# Designing a minibinder against a Methylobacterium response regulator

The target is a response regulator from Methylobacterium, possibly just one domain of it.

Target sequence: MTGRVDEPVGHPFGFVLSEDEDQRERICRSLSSEGFDVLAFLDVGSAQAWLDEETPEVAIVDGAAGSGFEIVAEIIEARGVRMMSIA

Starting minibinder: SNSPREKTATLNLFFYNRKGRKVRIELTVKVPESAKLSDEELEELAKEIFKEVWRKFKEILLQ

Predicted structure:
Amino acid sequence: MTGRVDEPVGHPFGFVLSEDEDQRERICRSLSSEGFDVLAFLDVGSAQAWLDEETPEVAIVDGAAGSGFEIVAEIIEARGVRMMSIA
Amino acid sequence: SNSPREKTATLNLFFYNRKGRKVRIELTVKVPESAKLSDEELEELAKEIFKEVWRKFKEILLQ
Repeated sequence: MTGRVDEPVGHPFGFVLSEDEDQRERICRSLSSEGFDVLAFLDVGSAQAWLDEETPEVAIVDGAAGSGFEIVAEIIEARGVRMMSIA
Repeated sequence: SNSPREKTATLNLFFYNRKGRKVRIELTVKVPESAKLSDEELEELAKEIFKEVWRKFKEILLQ
């Protein structure tokens, strides 16, 4: 491979959608320490509005079945974004 | 004076920059029920306003 060129990628956004405040805080701190500007949400409406404007580099979506968070995850996956799992 | 009944939509964003600074943005849109907006119309209005706020806040936050 030829030498790698570091391209300006803009702002590497991390995306978190979770209703659990403590988990949301912990994930956000972790991603922030890895160099992401992290956008975190607790509801589908806010998340959808932000996704109309931006696409994150990495995303974590954590919600109960029937929460509607699956719709958000599908939007993100359709864009080819790396989804991270929470065990 | 009497306050008219209102419908509200609330949107929240938590921003954690890469330096560990935290910002919370809470948008609440209130309309009188006499405006005859459906819940869905109110949510779409709130989303449109939220997008405009993000566009302006993004430039400030990412400096």

All structures and outcomes here were computed rather than measured, so experiments might show different effects on binding.

## The first strand and the loops

The first design combined Y16P/R18Q. Tyr16, on the binder's first strand, had touched target Glu25 and Cys28, hydrogen-bonding to Glu25 and pairing backbones with Val38. Binder Arg18, in the following loop, had rested on target Gly35 and held Asp37 through a salt bridge and a backbone hydrogen bond.

The pair underperformed the starting design in silico. Pro16 retained only Cys28, and Gln18 merely grazed Asp37. Proline has no backbone NH to donate, so broken strand pairing was a plausible cause, though the lost salt bridge could also have mattered.

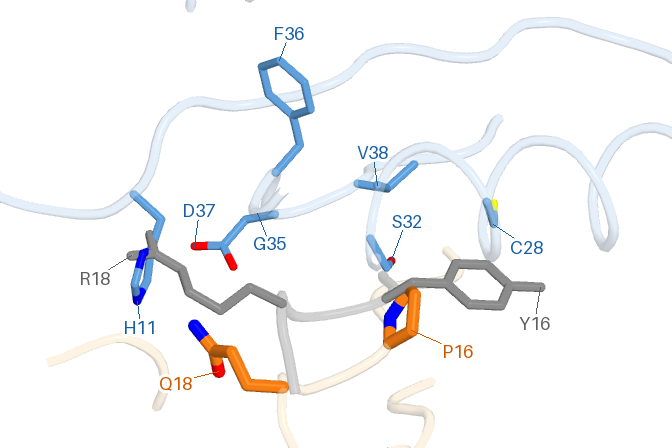
Y16P/R18Q near target Cys28, Asp37 and Val38, with old side chains in gray, new ones in orange and target residues in blue. Dashes in these pictures mark polar contacts in a single prediction; only those that persist from model to model count as bonds in the text.

S3P replaced a serine near the binder's N-terminus that had no stable contact with the target. The design came out level with the start and was not kept. Pro3 made no contact either, and although binder Tyr16 lost its hold on target Glu25, there was no evident cost.

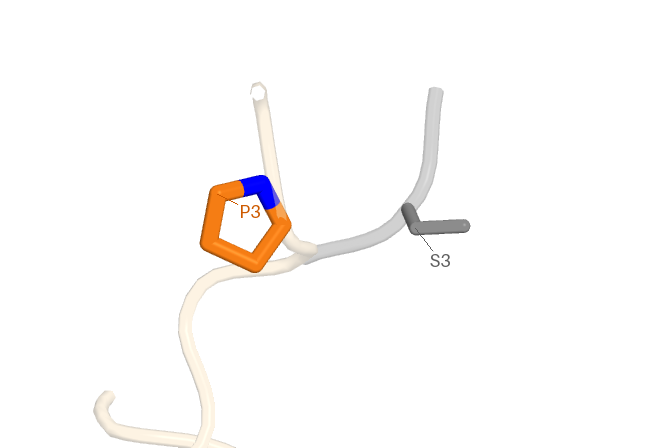
S3P, with the old binder laid onto the new pose and no target residue close enough to draw.

K36G removed the side chain of a binder loop lysine that likewise had no lasting target contact. This design outperformed the start in silico and became the running best. Gly36 also stayed off the target, so the contacts did not explain the gain. Glycine may have allowed a more comfortable loop conformation.

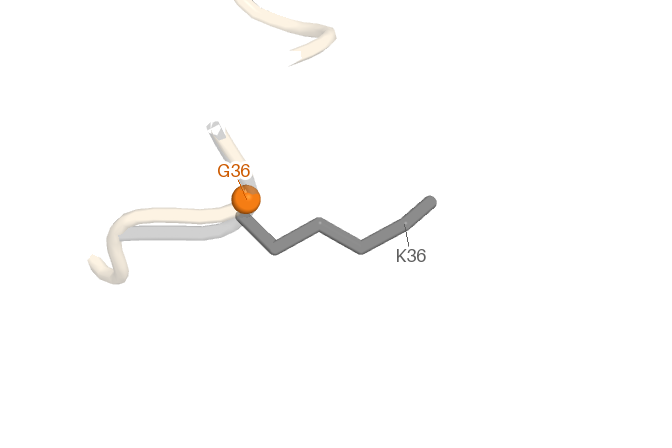
K36G, with no target residue close enough to draw.

Next came N12T in the first strand, where binder Asn12 had leaned on target Leu42 and made a backbone hydrogen bond to Ser46. It outperformed the running best in the predictions and was carried forward with K36G. Thr12 preserved the Ser46 bond but let go of Leu42. Threonine is β-branched and favors strands more than asparagine does, so it may have steadied this segment.

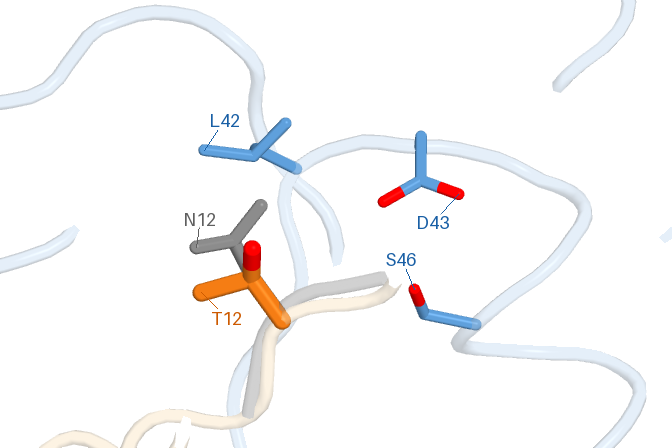
N12T beside target Leu42, Asp43 and Ser46.

## The helix face and the loop by target Gly35

W54F changed a tryptophan on the binder's helix that had packed against target Phe13, Leu39, Trp50, Glu53 and Glu54, with a hydrogen bond to Glu54. In silico, the design underperformed by a wide margin. Phe54 still reached Leu39, Trp50 and Glu54, but lost Phe13, Glu53 and the hydrogen bond. The smaller ring, lacking the indole NH, probably left this site underfilled.

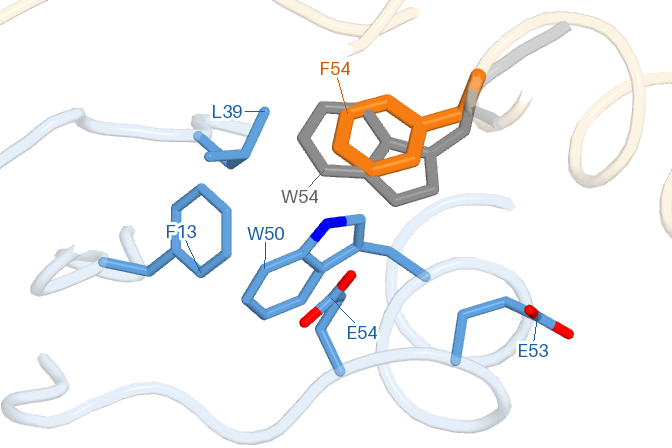
W54F among target Phe13, Leu39, Trp50, Glu53 and Glu54.

R18L/W54H changed the same tryptophan along with binder Arg18, which now touched target Gly35 and hydrogen-bonded to His11 and Asp37. This design also badly underperformed the running best. Leu18 lay against His11 and Gly35 without those bonds. His54 hydrogen-bonded to target Trp50 and touched Glu54, but missed Phe13, Leu39 and Glu53. Given W54F, the smaller ring was the likelier culprit, although the two mutations were not separated.

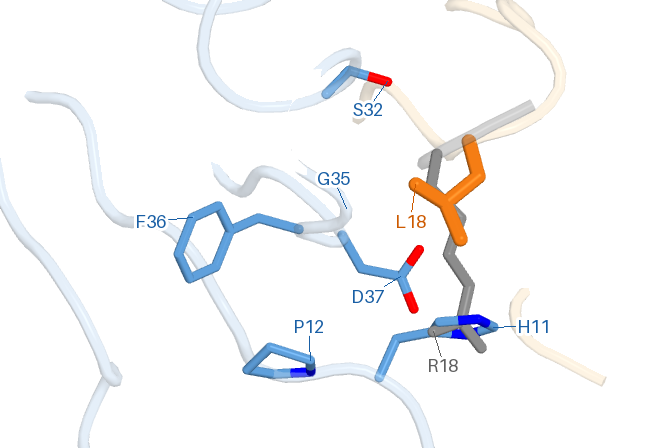
R18L near target His11, Gly35 and Asp37.

L13M/R18P paired another replacement of that arginine with a change at binder Leu13, a strand residue that had sat on target Leu39 and Phe41. Together they outperformed the running best in silico, and both were kept. Met13 covered the same two residues, while Pro18 gave up the arginine's hydrogen bonds and nestled against target His11, Gly35 and Phe36. Flexible methionine may have fitted better, or proline may have stiffened the loop, but neither could be credited individually.

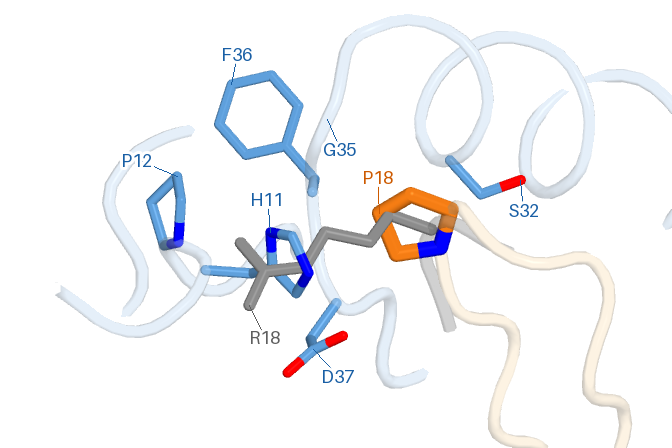
R18P beside target His11, Gly35 and Phe36.

## Side chains along the paired strand

With F14L, the binder lost a ring that had contacted target Arg24, Ala40 and Leu42 at a position whose backbone paired with Ala40. The computed outcome was essentially unchanged, and Phe14 stayed. Leu14 preserved everything except Leu42, which binder Thr12 picked up. A smaller hydrophobic side chain apparently sufficed while the backbone pairing held.

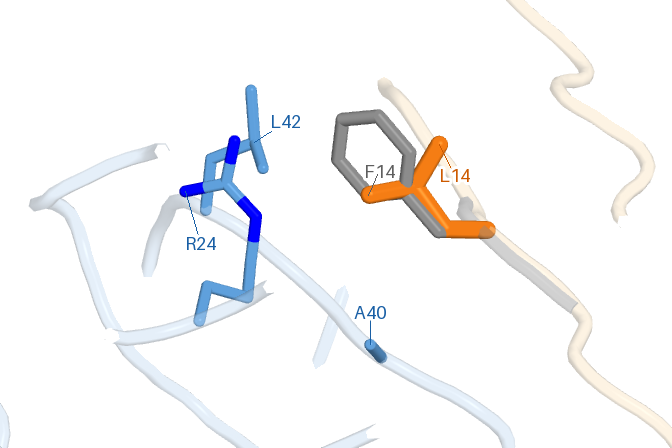
F14L against target Arg24, Ala40 and Leu42.

L11Y/F15R altered two more strand residues. Binder Leu11 had touched target Gly45 and Ser46, and binder Phe15 had covered Asp37 and Leu39. The combination underperformed in silico. Tyr11 additionally reached Ala49, and Arg15 formed a salt bridge with Asp37 while still touching Leu39. However, binder Lys47 lost its contact with target Gly45 and its hydrogen bond to Gln48. The tyrosine may have crowded it aside, or arginine may have covered Leu39 less well.

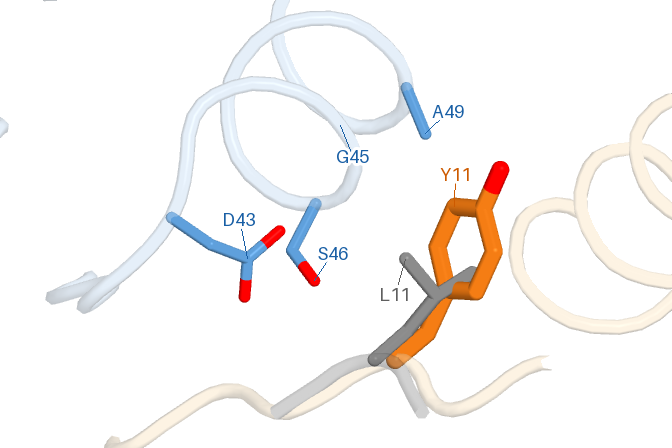
L11Y near target Gly45, Ser46 and Alu49's neighbor-free stretch.

P18E replaced the binder proline lying against target His11, Gly35 and Phe36. It neither outperformed nor underperformed the running best, so proline remained. Glu18 touched only Gly35, which suggested that the proline's extra contacts and rigidity were not essential.

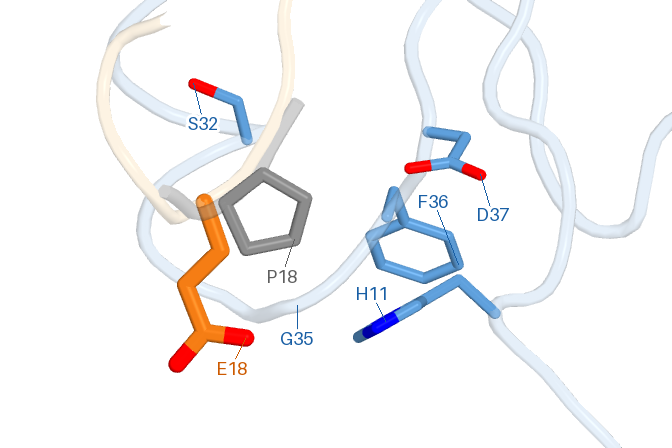
P18E near target His11, Gly35 and Phe36.

F14L/F50L shrank two binder rings: Phe14, over target Arg24, Ala40 and Leu42, and the helix's Phe50, over Phe41, Ser46 and Ala49. The result was a tie in silico, and neither was adopted. Leu14 behaved as before, and Leu50 touched only Ser46. The Phe50 ring thus seemed far more dispensable than the neighboring Trp54.

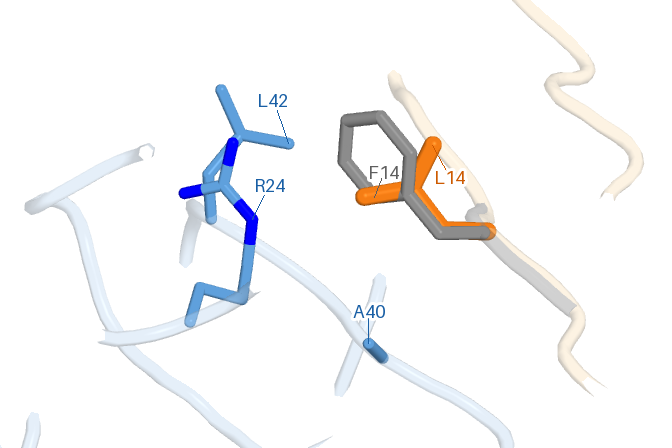
F14L, from the double mutant, beside target Arg24, Ala40 and Leu42.

T12N/P18R restored two starting residues. Binder Thr12 had made a backbone hydrogen bond to target Ser46, and Pro18 had touched His11, Gly35 and Phe36. The reversion underperformed the running best. Asn12 kept its bond and regained Leu42, while Arg18 traded His11 and Phe36 for its salt bridge and hydrogen bond with Asp37. Since N12T had helped by itself, losing threonine may have been enough to explain the drop.

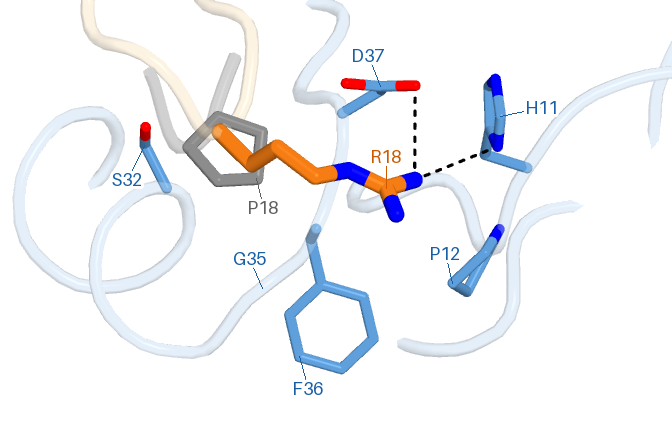
P18R near target His11, Gly35 and Asp37.

## Around the rim of the interface

E43I swapped a glutamate on the binder's helix that had only brushed target Gly45. It made no real difference in silico and was set aside. Ile43 found no consistent contact, so the added hydrophobic surface presumably had nothing to bury itself against.

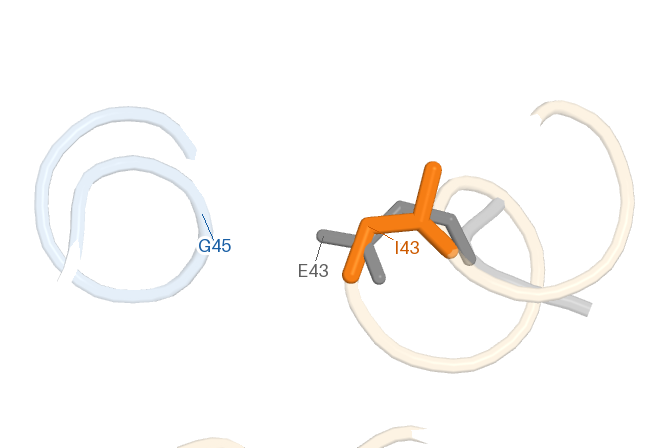
E43I near target Gly45.

Y16H/K22W changed both binder residues facing target Glu25. Tyr16 had hydrogen-bonded to it, touched Cys28 and paired with Val38. Lys22, on the second strand, had formed a salt bridge with it while sitting near the like-charged Arg29.

This design matched the running best without replacing it. His16 kept Cys28 and the Val38 backbone bond, and Trp22 made no regular contact. Either the Glu25 interactions were worth little, or relief from Arg29 repulsion offset their loss.

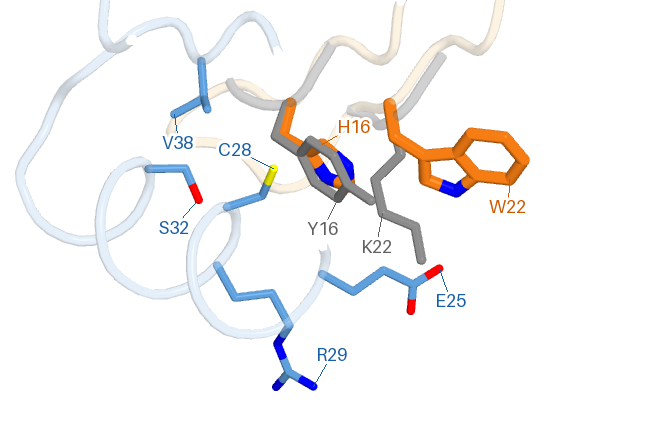
Y16H/K22W near target Glu25, Cys28, Arg29 and Val38.

At the end of the binder's first strand, N17S shortened an asparagine that had only skimmed target Ser32, Phe36 and Asp37. The predicted performance held steady, and the mutation was dropped. Ser17 skimmed the same residues, as might be expected for a polar swap at a loosely engaged position.

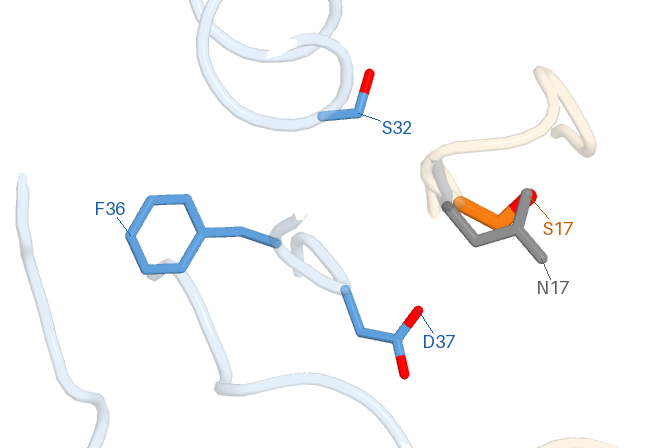
N17S beside target Ser32, Phe36 and Asp37.

L62V trimmed the leucine near the binder's C-terminus that had rested on target Phe13. The design ran even with the running best and was not retained. Val62 no longer held on to the target, while binder Lys58 gained packing against Glu54. The Phe13 contact from this end of the helix appeared to be minor.

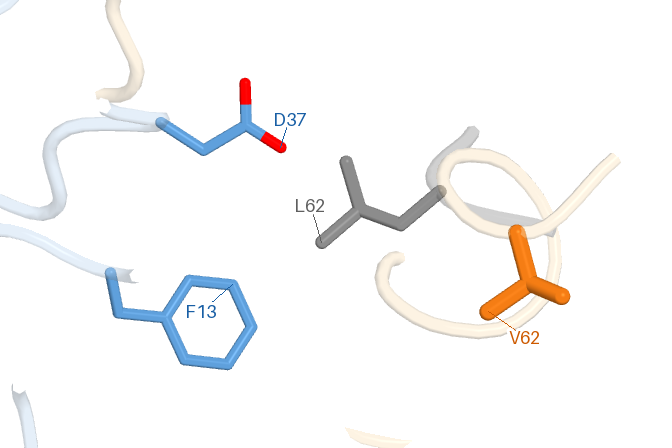
L62V near target Phe13 and Asp37.

## The two ends of the paired strand

L11W put a large ring where binder Leu11 had met target Gly45 and Ser46. In silico, it underperformed the running best. Trp11 extended to Ala49, as Tyr11 had. Binder Lys47 again lost Gly45 and Gln48, this time forming a salt bridge with Asp52. Seeing the same shift with both aromatics suggested that bulk here displaced the lysine.

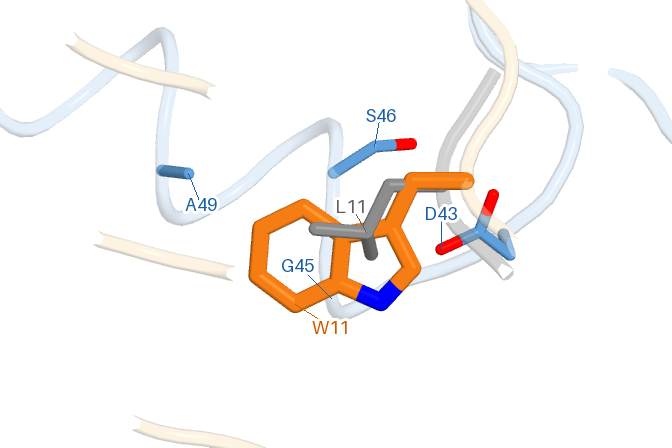
L11W against target Gly45, Ser46 and Ala49.

Y16K replaced the binder tyrosine that had engaged target Glu25, Cys28 and the Val38 backbone. The computed result was on a par with the running best, which stayed in place. Lys16 lay along target Cys28, Arg29 and Ser32 and kept the Val38 bond, while binder Lys22 lost its salt bridge to Glu25. Histidine and lysine both preserved the pairing that proline broke, so the backbone probably mattered more here than the side chain.

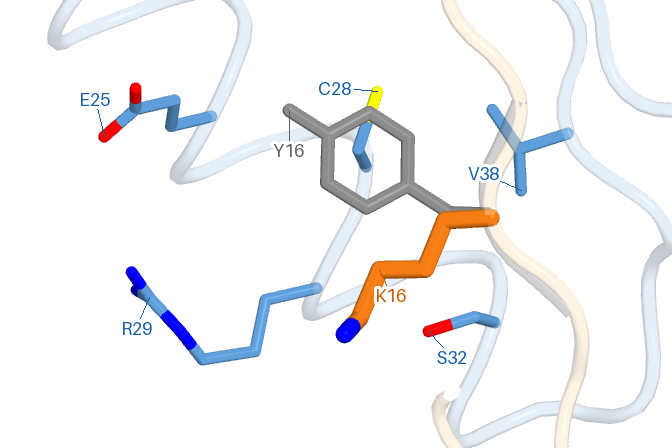
Y16K beside target Cys28, Arg29, Ser32 and Val38.

## What this target wants from a binder

The overall best design carried N12T/L13M/R18P/K36G. It far outperformed the start in silico, and its interface was predicted with confidence.

Final minibinder: SNSPREKTATLTMFFYNPKGRKVRIELTVKVPESAGLSDEELEELAKEIFKEVWRKFKEILLQ

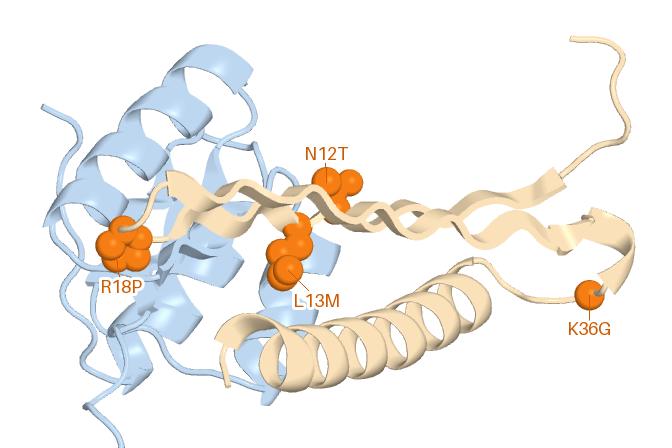
The whole final complex, with the target in pale blue, the binder in pale orange and side chains that differ from the start as orange spheres.

The predictions favored a binder strand paired with the target's own, with backbone hydrogen bonds from positions 14 and 16 to target Ala40 and Val38. Position 16 accepted tyrosine, histidine or lysine, and position 14 phenylalanine or leucine. Threonine was preferred to asparagine at 12. The best design covered target Leu39 and Phe41 with hydrophobic Met13, helped at Leu39 by Phe15.

On the helix, the clearest preference was for tryptophan at 54, spanning target Phe13, Leu39 and Trp50 and hydrogen-bonding to Glu54. Around it, binder Lys51, Arg55 and Lys58 formed salt bridges with target Asp52, Glu53 and Glu54, although their importance went untested. Binder positions 17, 22, 43, 50 and 62 tolerated the replacements tried, and position 18 did not need a salt bridge. Away from the interface, glycine was favored over lysine at 36.

The predictions argued against smaller rings at 54, bulky aromatics in place of Leu11 and, less certainly, proline at 16. Extra contacts alone were a poor guide, since neither single mutation that improved the design added any.